# Minibinder design against a beta-mannosidase Ig-fold domain

## The starting design

The target is a beta-mannosidase Ig-fold domain-containing protein from an Acidobacteriota bacterium, possibly a single domain of it. The binder is a helical protein of 94 residues. All structures and binding changes described here are computed, and none has been observed experimentally.

Target sequence: MMFSRPEIKTEITAGEKGFKITLATDKVAKAVFLSGLSEEGRFVDNYFNLVPGKKTEIEFRANSKMSADEFRKKLKVRSLVDAFL

Starting binder sequence: SEAPFKAIEAMSDEEIDAAGREVASAPGASDEDAFYVRLVLFAAKDGREGMRKVPPSLRRESLEVLERLARNPSLSPRVRRSLELAIEILRAHQ

This is the structural model for those sequences.
Amino acid sequence: MMFSRPEIKTEITAGEKGFKITLATDKVAKAVFLSGLSEEGRFVDNYFNLVPGKKTEIEFRANSKMSADEFRKKLKVRSLVDAFL
Amino acid sequence: SEAPFKAIEAMSDEEIDAAGREVASAPGASDEDAFYVRLVLFAAKDGREGMRKVPPSLRRESLEVLERLARNPSLSPRVRRSLELAIEILRAHQ
Repeated sequence: MMFSRPEIKTEITAGEKGFKITLATDKVAKAVFLSGLSEEGRFVDNYFNLVPGKKTEIEFRANSKMSADEFRKKLKVRSLVDAFL
Repeated sequence: SEAPFKAIEAMSDEEIDAAGREVASAPGASDEDAFYVRLVLFAAKDGREGMRKVPPSLRRESLEVLERLARNPSLSPRVRRSLELAIEILRAHQ
């Protein structure tokens, strides 16, 4: 059986207190988590599943002002990719 | 206790990523194993509240993986110590 990696799309919207990350997937993505910014702030929620047809919004609260470009460069999105059907 | 959390909190994001890369490259370990290592270390770095956000089933799966990895002789002492700290935390959160 061939493994099929989900493609997770992210949209980042800047706000007054940090960023909103909107995530969508083309296939079930299990155990999705965001990382890479522990010194810059905190994700309000994390460690979730994504299913096709539903968007998930995660808030990142920044410790201080930072650019969207810096945020995008540091943000990492991982999921468990070894699930069998 | 707080000591394992404080030790992992002191790890940088780069150090956690490096631990994951070592696991992924180690004989007898896999990219899936490295996924669990990164997940648990990043969650623990956010303290008790970070660990509590990890779903119970994912905490259980992570514990099984990390306990096996802790017995892998190919891992460096530094990574093994990080795994032992994470295991202590995971056992307390089952």

Binder helix 3 lies across the target's Phe33, Tyr47 and Leu80. From helix 2, Asp13 reaches the target's Gly36–Ser38 loop and Asp17 pairs with target Arg78. Helices 4 and 5 and the loop between them add contacts with target Tyr47 and Ala31. Each round modifies the best binder so far, called the working design.

## Helix 2 and the middle of helix 3

Round 1 changes aspartate 13 to glutamate and leucine 39 to methionine. Asp13 hydrogen-bonds to the target's Leu37 backbone and Ser38, while Leu39 rests on target Phe33 and Tyr47. The variant shows a loss in predicted affinity. Glu13 adds a backbone bond to target Gly36 and Met39 keeps the same partners, but binder Asp46 loses its salt bridge with target Arg42. Neither substitution can be singled out.

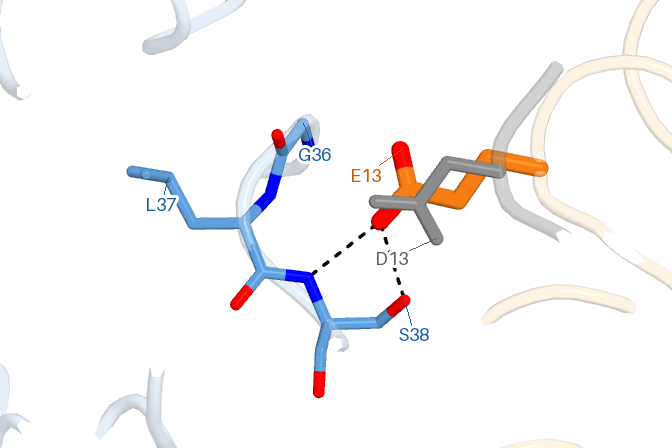
Aspartate 13 to glutamate beside target Gly36, Leu37 and Ser38, with the old side chain gray, the new one orange and target residues blue. Each close-up shows one of several predicted models, with close polar atoms joined by dashes; the text goes by what most predictions agree on, which may be fewer bonds.

Round 2 changes phenylalanine 35 to tryptophan, leucine 39 to arginine and valine 54 to isoleucine. Phe35 sits among target Ala31, Phe33 and Arg78–Leu80, and the other two touch target Tyr47. Set against the working design, this variant is a much weaker predicted binder. It has no reliable placement, perhaps because extra bulk and a charge disrupt the hydrophobic center.

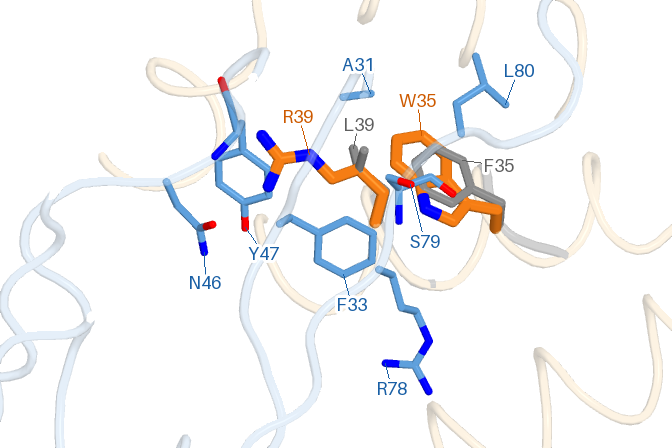
Phenylalanine 35 to tryptophan and leucine 39 to arginine, overlaid on the earlier pose near target Phe33, Tyr47 and Leu80.

Round 3 changes aspartate 13 to leucine, leucine 39 to valine and leucine 58 to valine. The original residues meet the target's Gly36–Ser38 loop, its Phe33 and Tyr47, and its Ala31, respectively. After these substitutions, computed affinity is far lower, and the binding position is uncertain. Leucine cannot replace the carboxylate's hydrogen bonds, and the shorter valines may leave gaps.

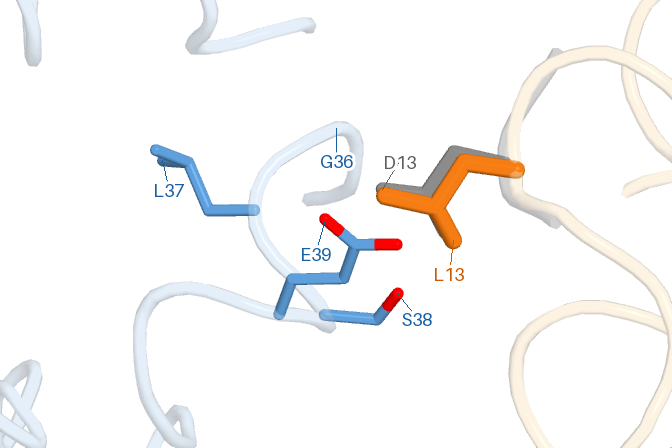
Aspartate 13 to leucine, overlaid on the earlier pose beside target Gly36–Glu39.

Round 4 changes phenylalanine 42 to histidine, replacing a ring that lies against target Ser35. The result is a predicted affinity gain, and the variant becomes the working design. His42 touches target Phe33 and Ser35 and hydrogen-bonds to target Tyr47, while binder Asp17 gains a salt bridge with target Lys76. A ring that can both pack and hydrogen-bond probably suits this partly polar surface.

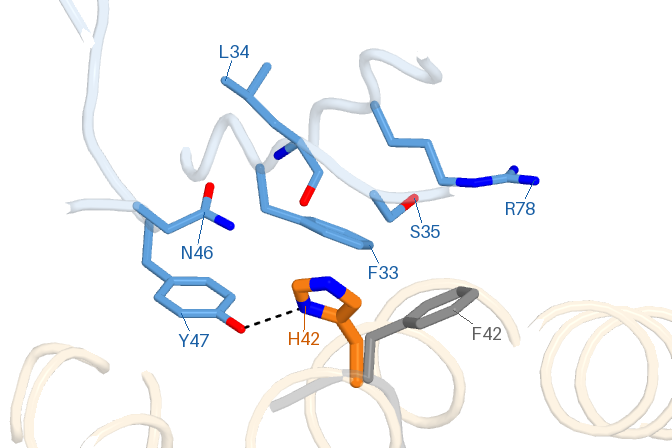
Phenylalanine 42 to histidine among target Phe33, Ser35, Tyr47 and Arg78.

## The rim near target Ser38 and Arg78

Round 5 changes lysine 45 to glutamate, where the lysine leans on target Ser38. The variant is modelled as a much weaker binder than the working design. Glu45 only grazes the serine. So small a contact hardly explains the loss, although the reversed charge may contribute.

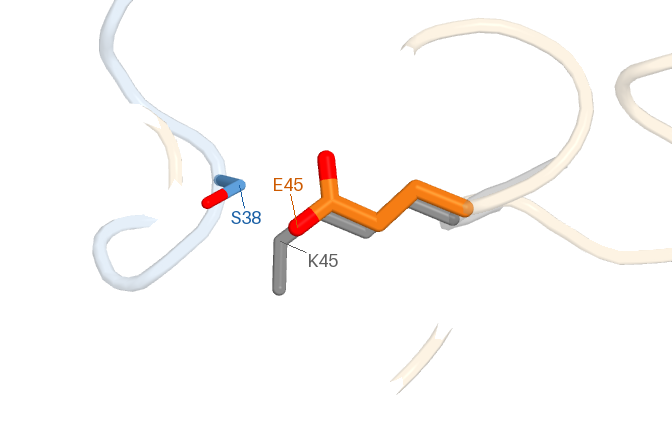
Lysine 45 to glutamate beside target Ser38.

Round 6 changes lysine 45 to arginine and valine 54 to isoleucine, at contacts with target Ser38 and Tyr47. Expected affinity is far lower afterward. No dependable complex emerges, so the cause is unclear, but retaining a positive charge at position 45 is not enough in this combination.

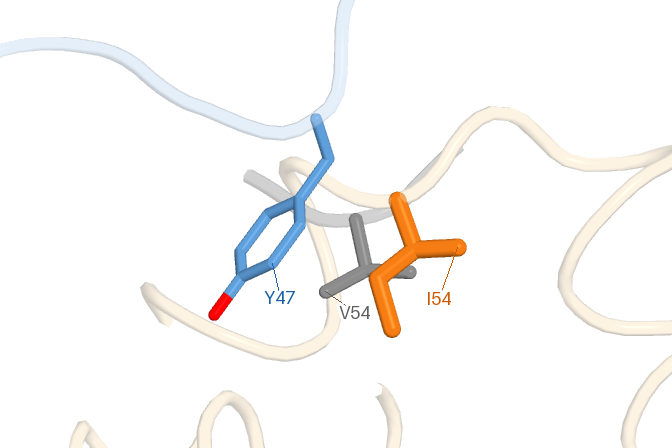
Valine 54 to isoleucine beside target Tyr47.

Round 7 changes aspartate 17 to tyrosine and arginine 38 to proline. Asp17 bridges target Lys76 and Arg78, and binder Arg38 lies against that same arginine despite their like charges. The pair brings a large loss in predicted affinity, with no well-defined binding position. Tyrosine cannot form the salt bridges, and proline probably distorts helix 3.

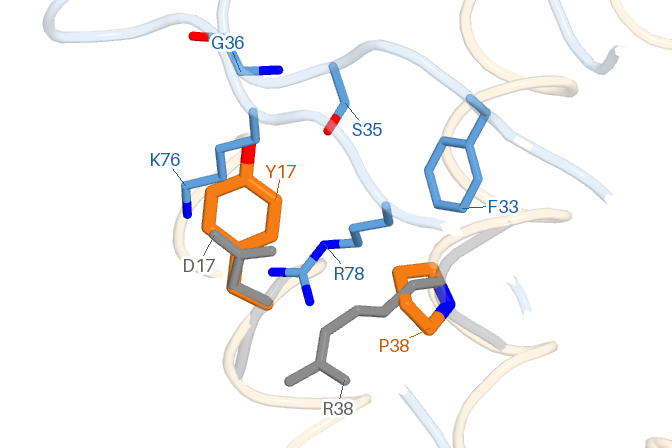
Aspartate 17 to tyrosine and arginine 38 to proline, overlaid on the earlier pose near target Phe33, Lys76 and Arg78.

Round 8 changes aspartate 13 to glutamate, leucine 39 to methionine and valine 54 to isoleucine. Asp13 holds the target's Gly36–Ser38 loop, and the other two share target Tyr47. Compared with the working design, the variant is a weaker predicted binder. Glu13 again adds its backbone bond and Met39 and Ile54 keep their partners, but binder Lys45 leaves target Ser38. Flexible methionine may fit less snugly than leucine, though it is never tested alone.

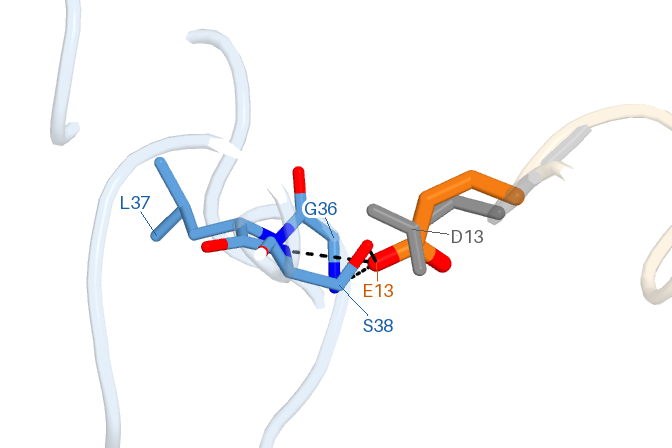
Aspartate 13 to glutamate against target Gly36, Leu37 and Ser38.

## The site between target Phe33 and Leu80

Round 9 changes aspartate 13 to tyrosine and phenylalanine 35 to leucine, altering the contacts with the target's Gly36–Ser38 loop and its Phe33–Leu80 site. Computed affinity is then far lower, and the binder cannot be placed with confidence. Losing the carboxylate and the aromatic ring together may loosen two anchors at once.

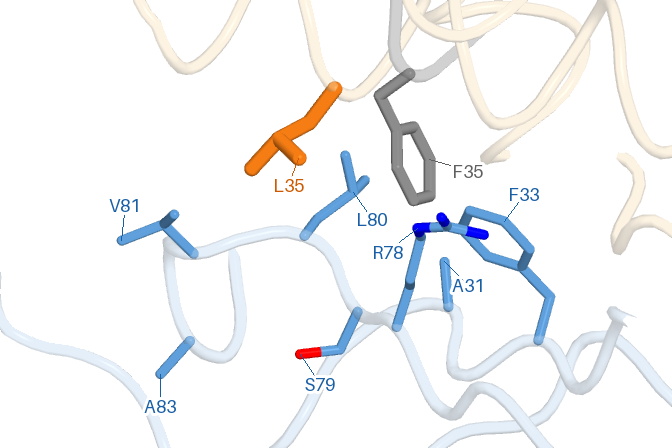
Phenylalanine 35 to leucine among target Ala31, Phe33, Arg78 and Leu80.

Round 10 changes only phenylalanine 35 to tyrosine, in the site lined by target Ala31, Phe33 and Arg78–Leu80. This yields a large predicted affinity loss. Tyr35 retains most neighbors and hydrogen-bonds to the target's Ala31 backbone, but binder Asp17 loses target Lys76. Accommodating the hydroxyl may shift the binder, so an added hydrogen bond need not help.

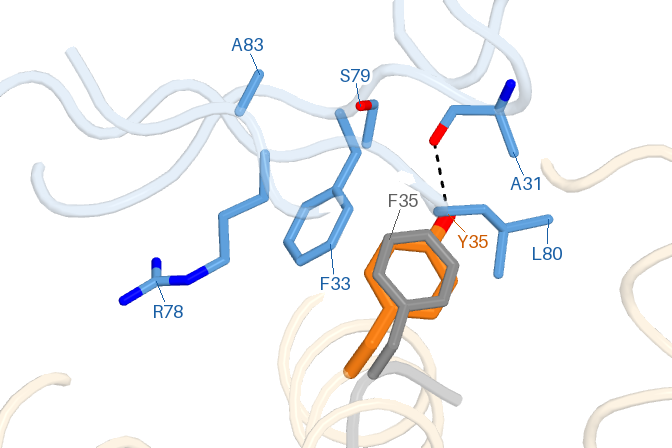
Phenylalanine 35 to tyrosine near target Ala31, Phe33 and Arg78–Leu80.

Round 11 changes phenylalanine 35 to methionine and valine 54 to leucine, at the same site and at target Tyr47. Relative to the working design, the variant is expected to bind much more weakly. Leu54 still meets the tyrosine, but Met35 reaches only target Phe33 and Leu80, and binder Lys45 and Lys53 each lose a contact. A thin chain probably fills the site less well than a flat ring.

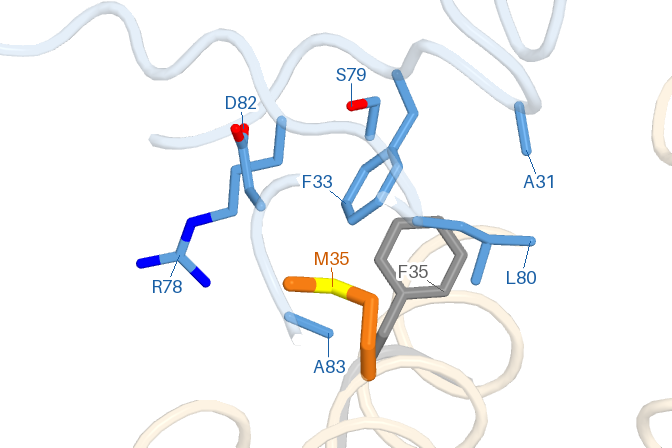
Phenylalanine 35 to methionine near target Phe33, Arg78 and Leu80.

## The ends of helix 3 and their surroundings

Round 12 changes aspartate 31 to glutamate, arginine 38 to threonine and aspartate 46 to glutamate. Asp31 has no stable partner, Arg38 abuts target Arg78, and Asp46 pairs with target Arg42. With these substitutions, predicted affinity is higher, and all three are carried forward. Glu31 forms a salt bridge with target Arg5, while Thr38 and Glu46 touch the target only lightly. Relief of the repulsion between arginines and the new bridge are both plausible causes.

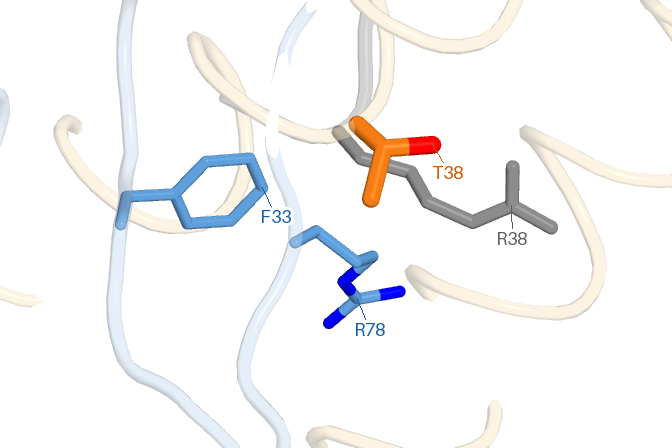
Arginine 38 to threonine beside target Phe33 and Arg78.

Round 13 changes aspartate 13 to arginine, glutamate 49 to glutamine and valine 54 to isoleucine. Asp13 bonds to the target's Gly36–Ser38 loop, Glu49 has no consistent contact, and Val54 touches target Tyr47. The outcome is a large loss in modelled affinity, without a trustworthy placement. Arginine's side chain cannot accept hydrogen bonds from the loop as a carboxylate can, which may account for part of this.

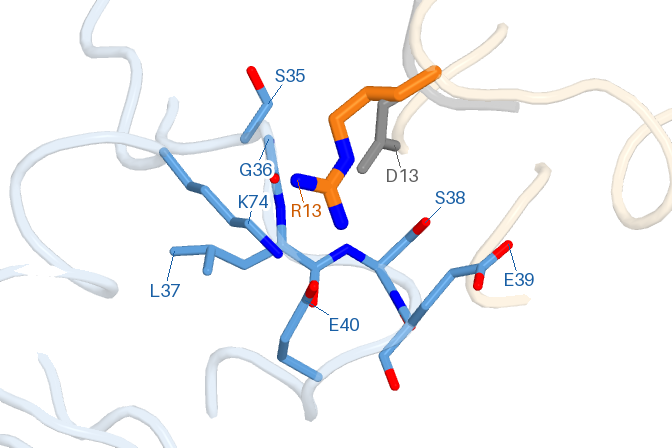
Aspartate 13 to arginine, overlaid on the earlier pose near target Ser35–Glu40 and Lys74.

Round 14 changes aspartate 13 to glutamate and glutamate 32 to valine, at contacts with the target's Gly36–Ser38 loop and Leu80. The variant is a stronger predicted binder than the working design and replaces it. Glu13 bonds to the backbone of all three loop residues, Val32 meets target Phe84, and binder Glu31 settles against target Ala83. Because Glu13 also appears in two unsuccessful variants, the new hydrophobic contact may matter more, but neither substitution is isolated.

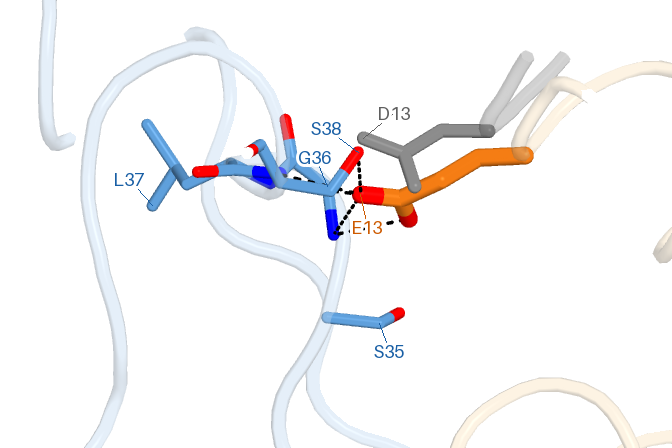
Aspartate 13 to glutamate along target Ser35–Ser38.

## Contacts around target Tyr47

Round 15 changes phenylalanine 35 to leucine and glutamate 46 to aspartate. Phe35 occupies its usual site, and Glu46 now hydrogen-bonds to target Tyr47. After the change, computed affinity is lower. Leu35 contacts only target Leu80 and Ala83, and Asp46 just brushes target Arg42 and Tyr47. Both replacements appear too short to preserve the earlier contacts.

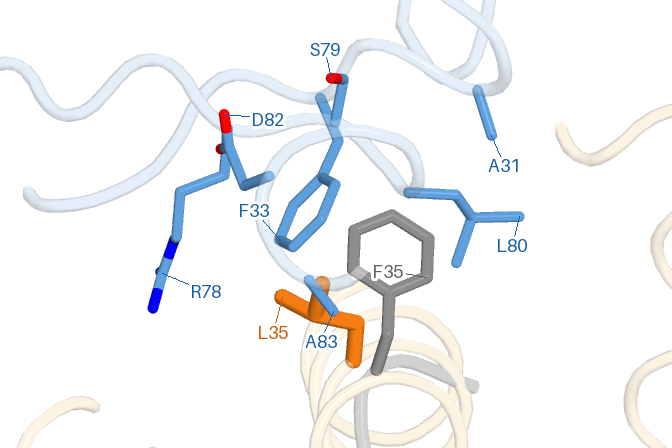
Phenylalanine 35 to leucine near target Phe33, Leu80 and Ala83.

Round 16 changes glutamate 13 to aspartate, lysine 45 to arginine and valine 54 to alanine. The first two contact the target's Gly36–Ser38 loop, and the third its Tyr47. A large predicted affinity loss follows. Asp13 keeps only a bond to target Ser38, Arg45 and Ala54 scarcely reach their partners, and binder His42 loses a hydrogen bond it had acquired with target Arg78. Since aspartate held the loop backbone in earlier designs, the combination probably loosens the fit.

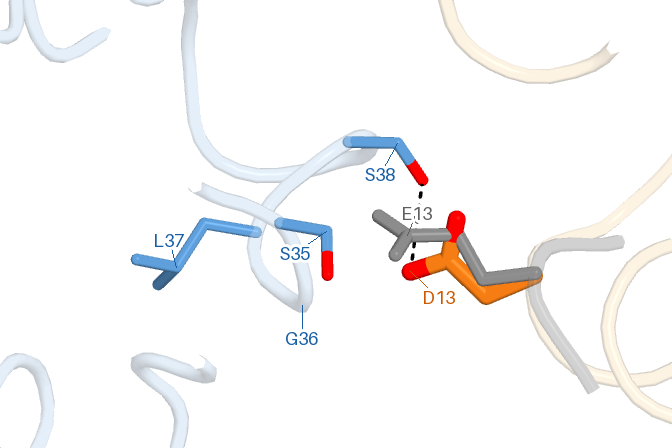
Glutamate 13 to aspartate along target Ser35–Ser38.

Round 17 changes alanine 43 to leucine. Ala43 sits against target Tyr47, with a backbone hydrogen bond joining them. Against the working design, the variant is a much weaker modelled binder. Leu43 makes no lasting contact, and binder Phe35 and Tyr36 lose target Arg78 and Leu80, respectively. The larger side chain likely pushes helix 3 away.

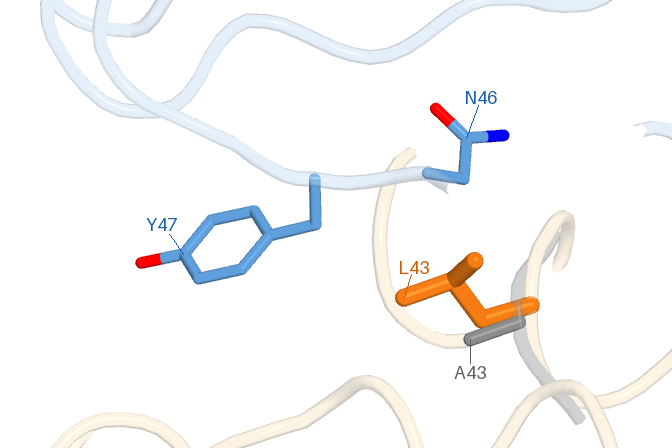
Alanine 43 to leucine beside target Asn46 and Tyr47.

## The resulting design

The best design is that of round 14, carrying Glu13, Glu31, Val32, Thr38, His42 and Glu46. Its predicted binding is far better than that of the starting design, and its interface is modelled with confidence.

Final binder sequence: SEAPFKAIEAMSEEEIDAAGREVASAPGASEVDAFYVTLVLHAAKEGREGMRKVPPSLRRESLEVLERLARNPSLSPRVRRSLELAIEILRAHQ

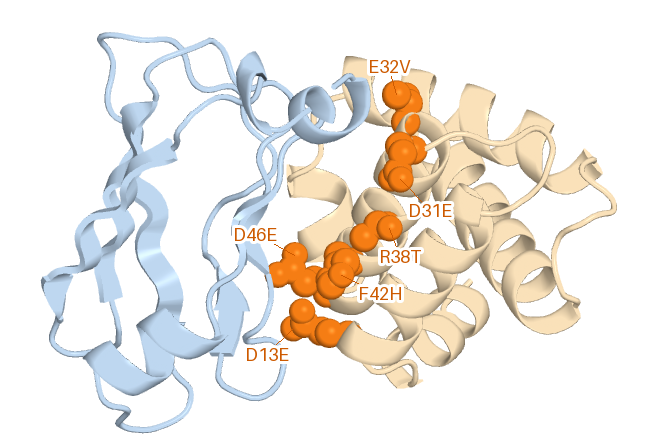
The whole final complex, with the target pale blue, the binder pale orange and side chains that differ from the start as orange spheres.

## What the target wants from a binder

The predictions favor a closely fitted hydrophobic center. Binder Phe35 lies between target Phe33 and Leu80, and every variant replacing it fares worse. Target Tyr47 is best met by a small Ala43, with Leu39 and Val54 alongside, although those two are never varied alone. Histidine at binder position 42 supplies both packing and a hydrogen bond.

At the edges, the predictions favor a carboxylate at binder position 13 for the target's Gly36–Ser38 loop, Asp17 for target Lys76 and Arg78, and Lys45 beside target Ser38. As parts of combinations, they also favor hydrophobic Val32 near target Phe84, neutral Thr38 near target Arg78, and glutamates at binder positions 31 and 46. They argue against bulk at binder position 43, a hydroxyl on the ring at 35, a negative charge at 45, and probably proline within helix 3.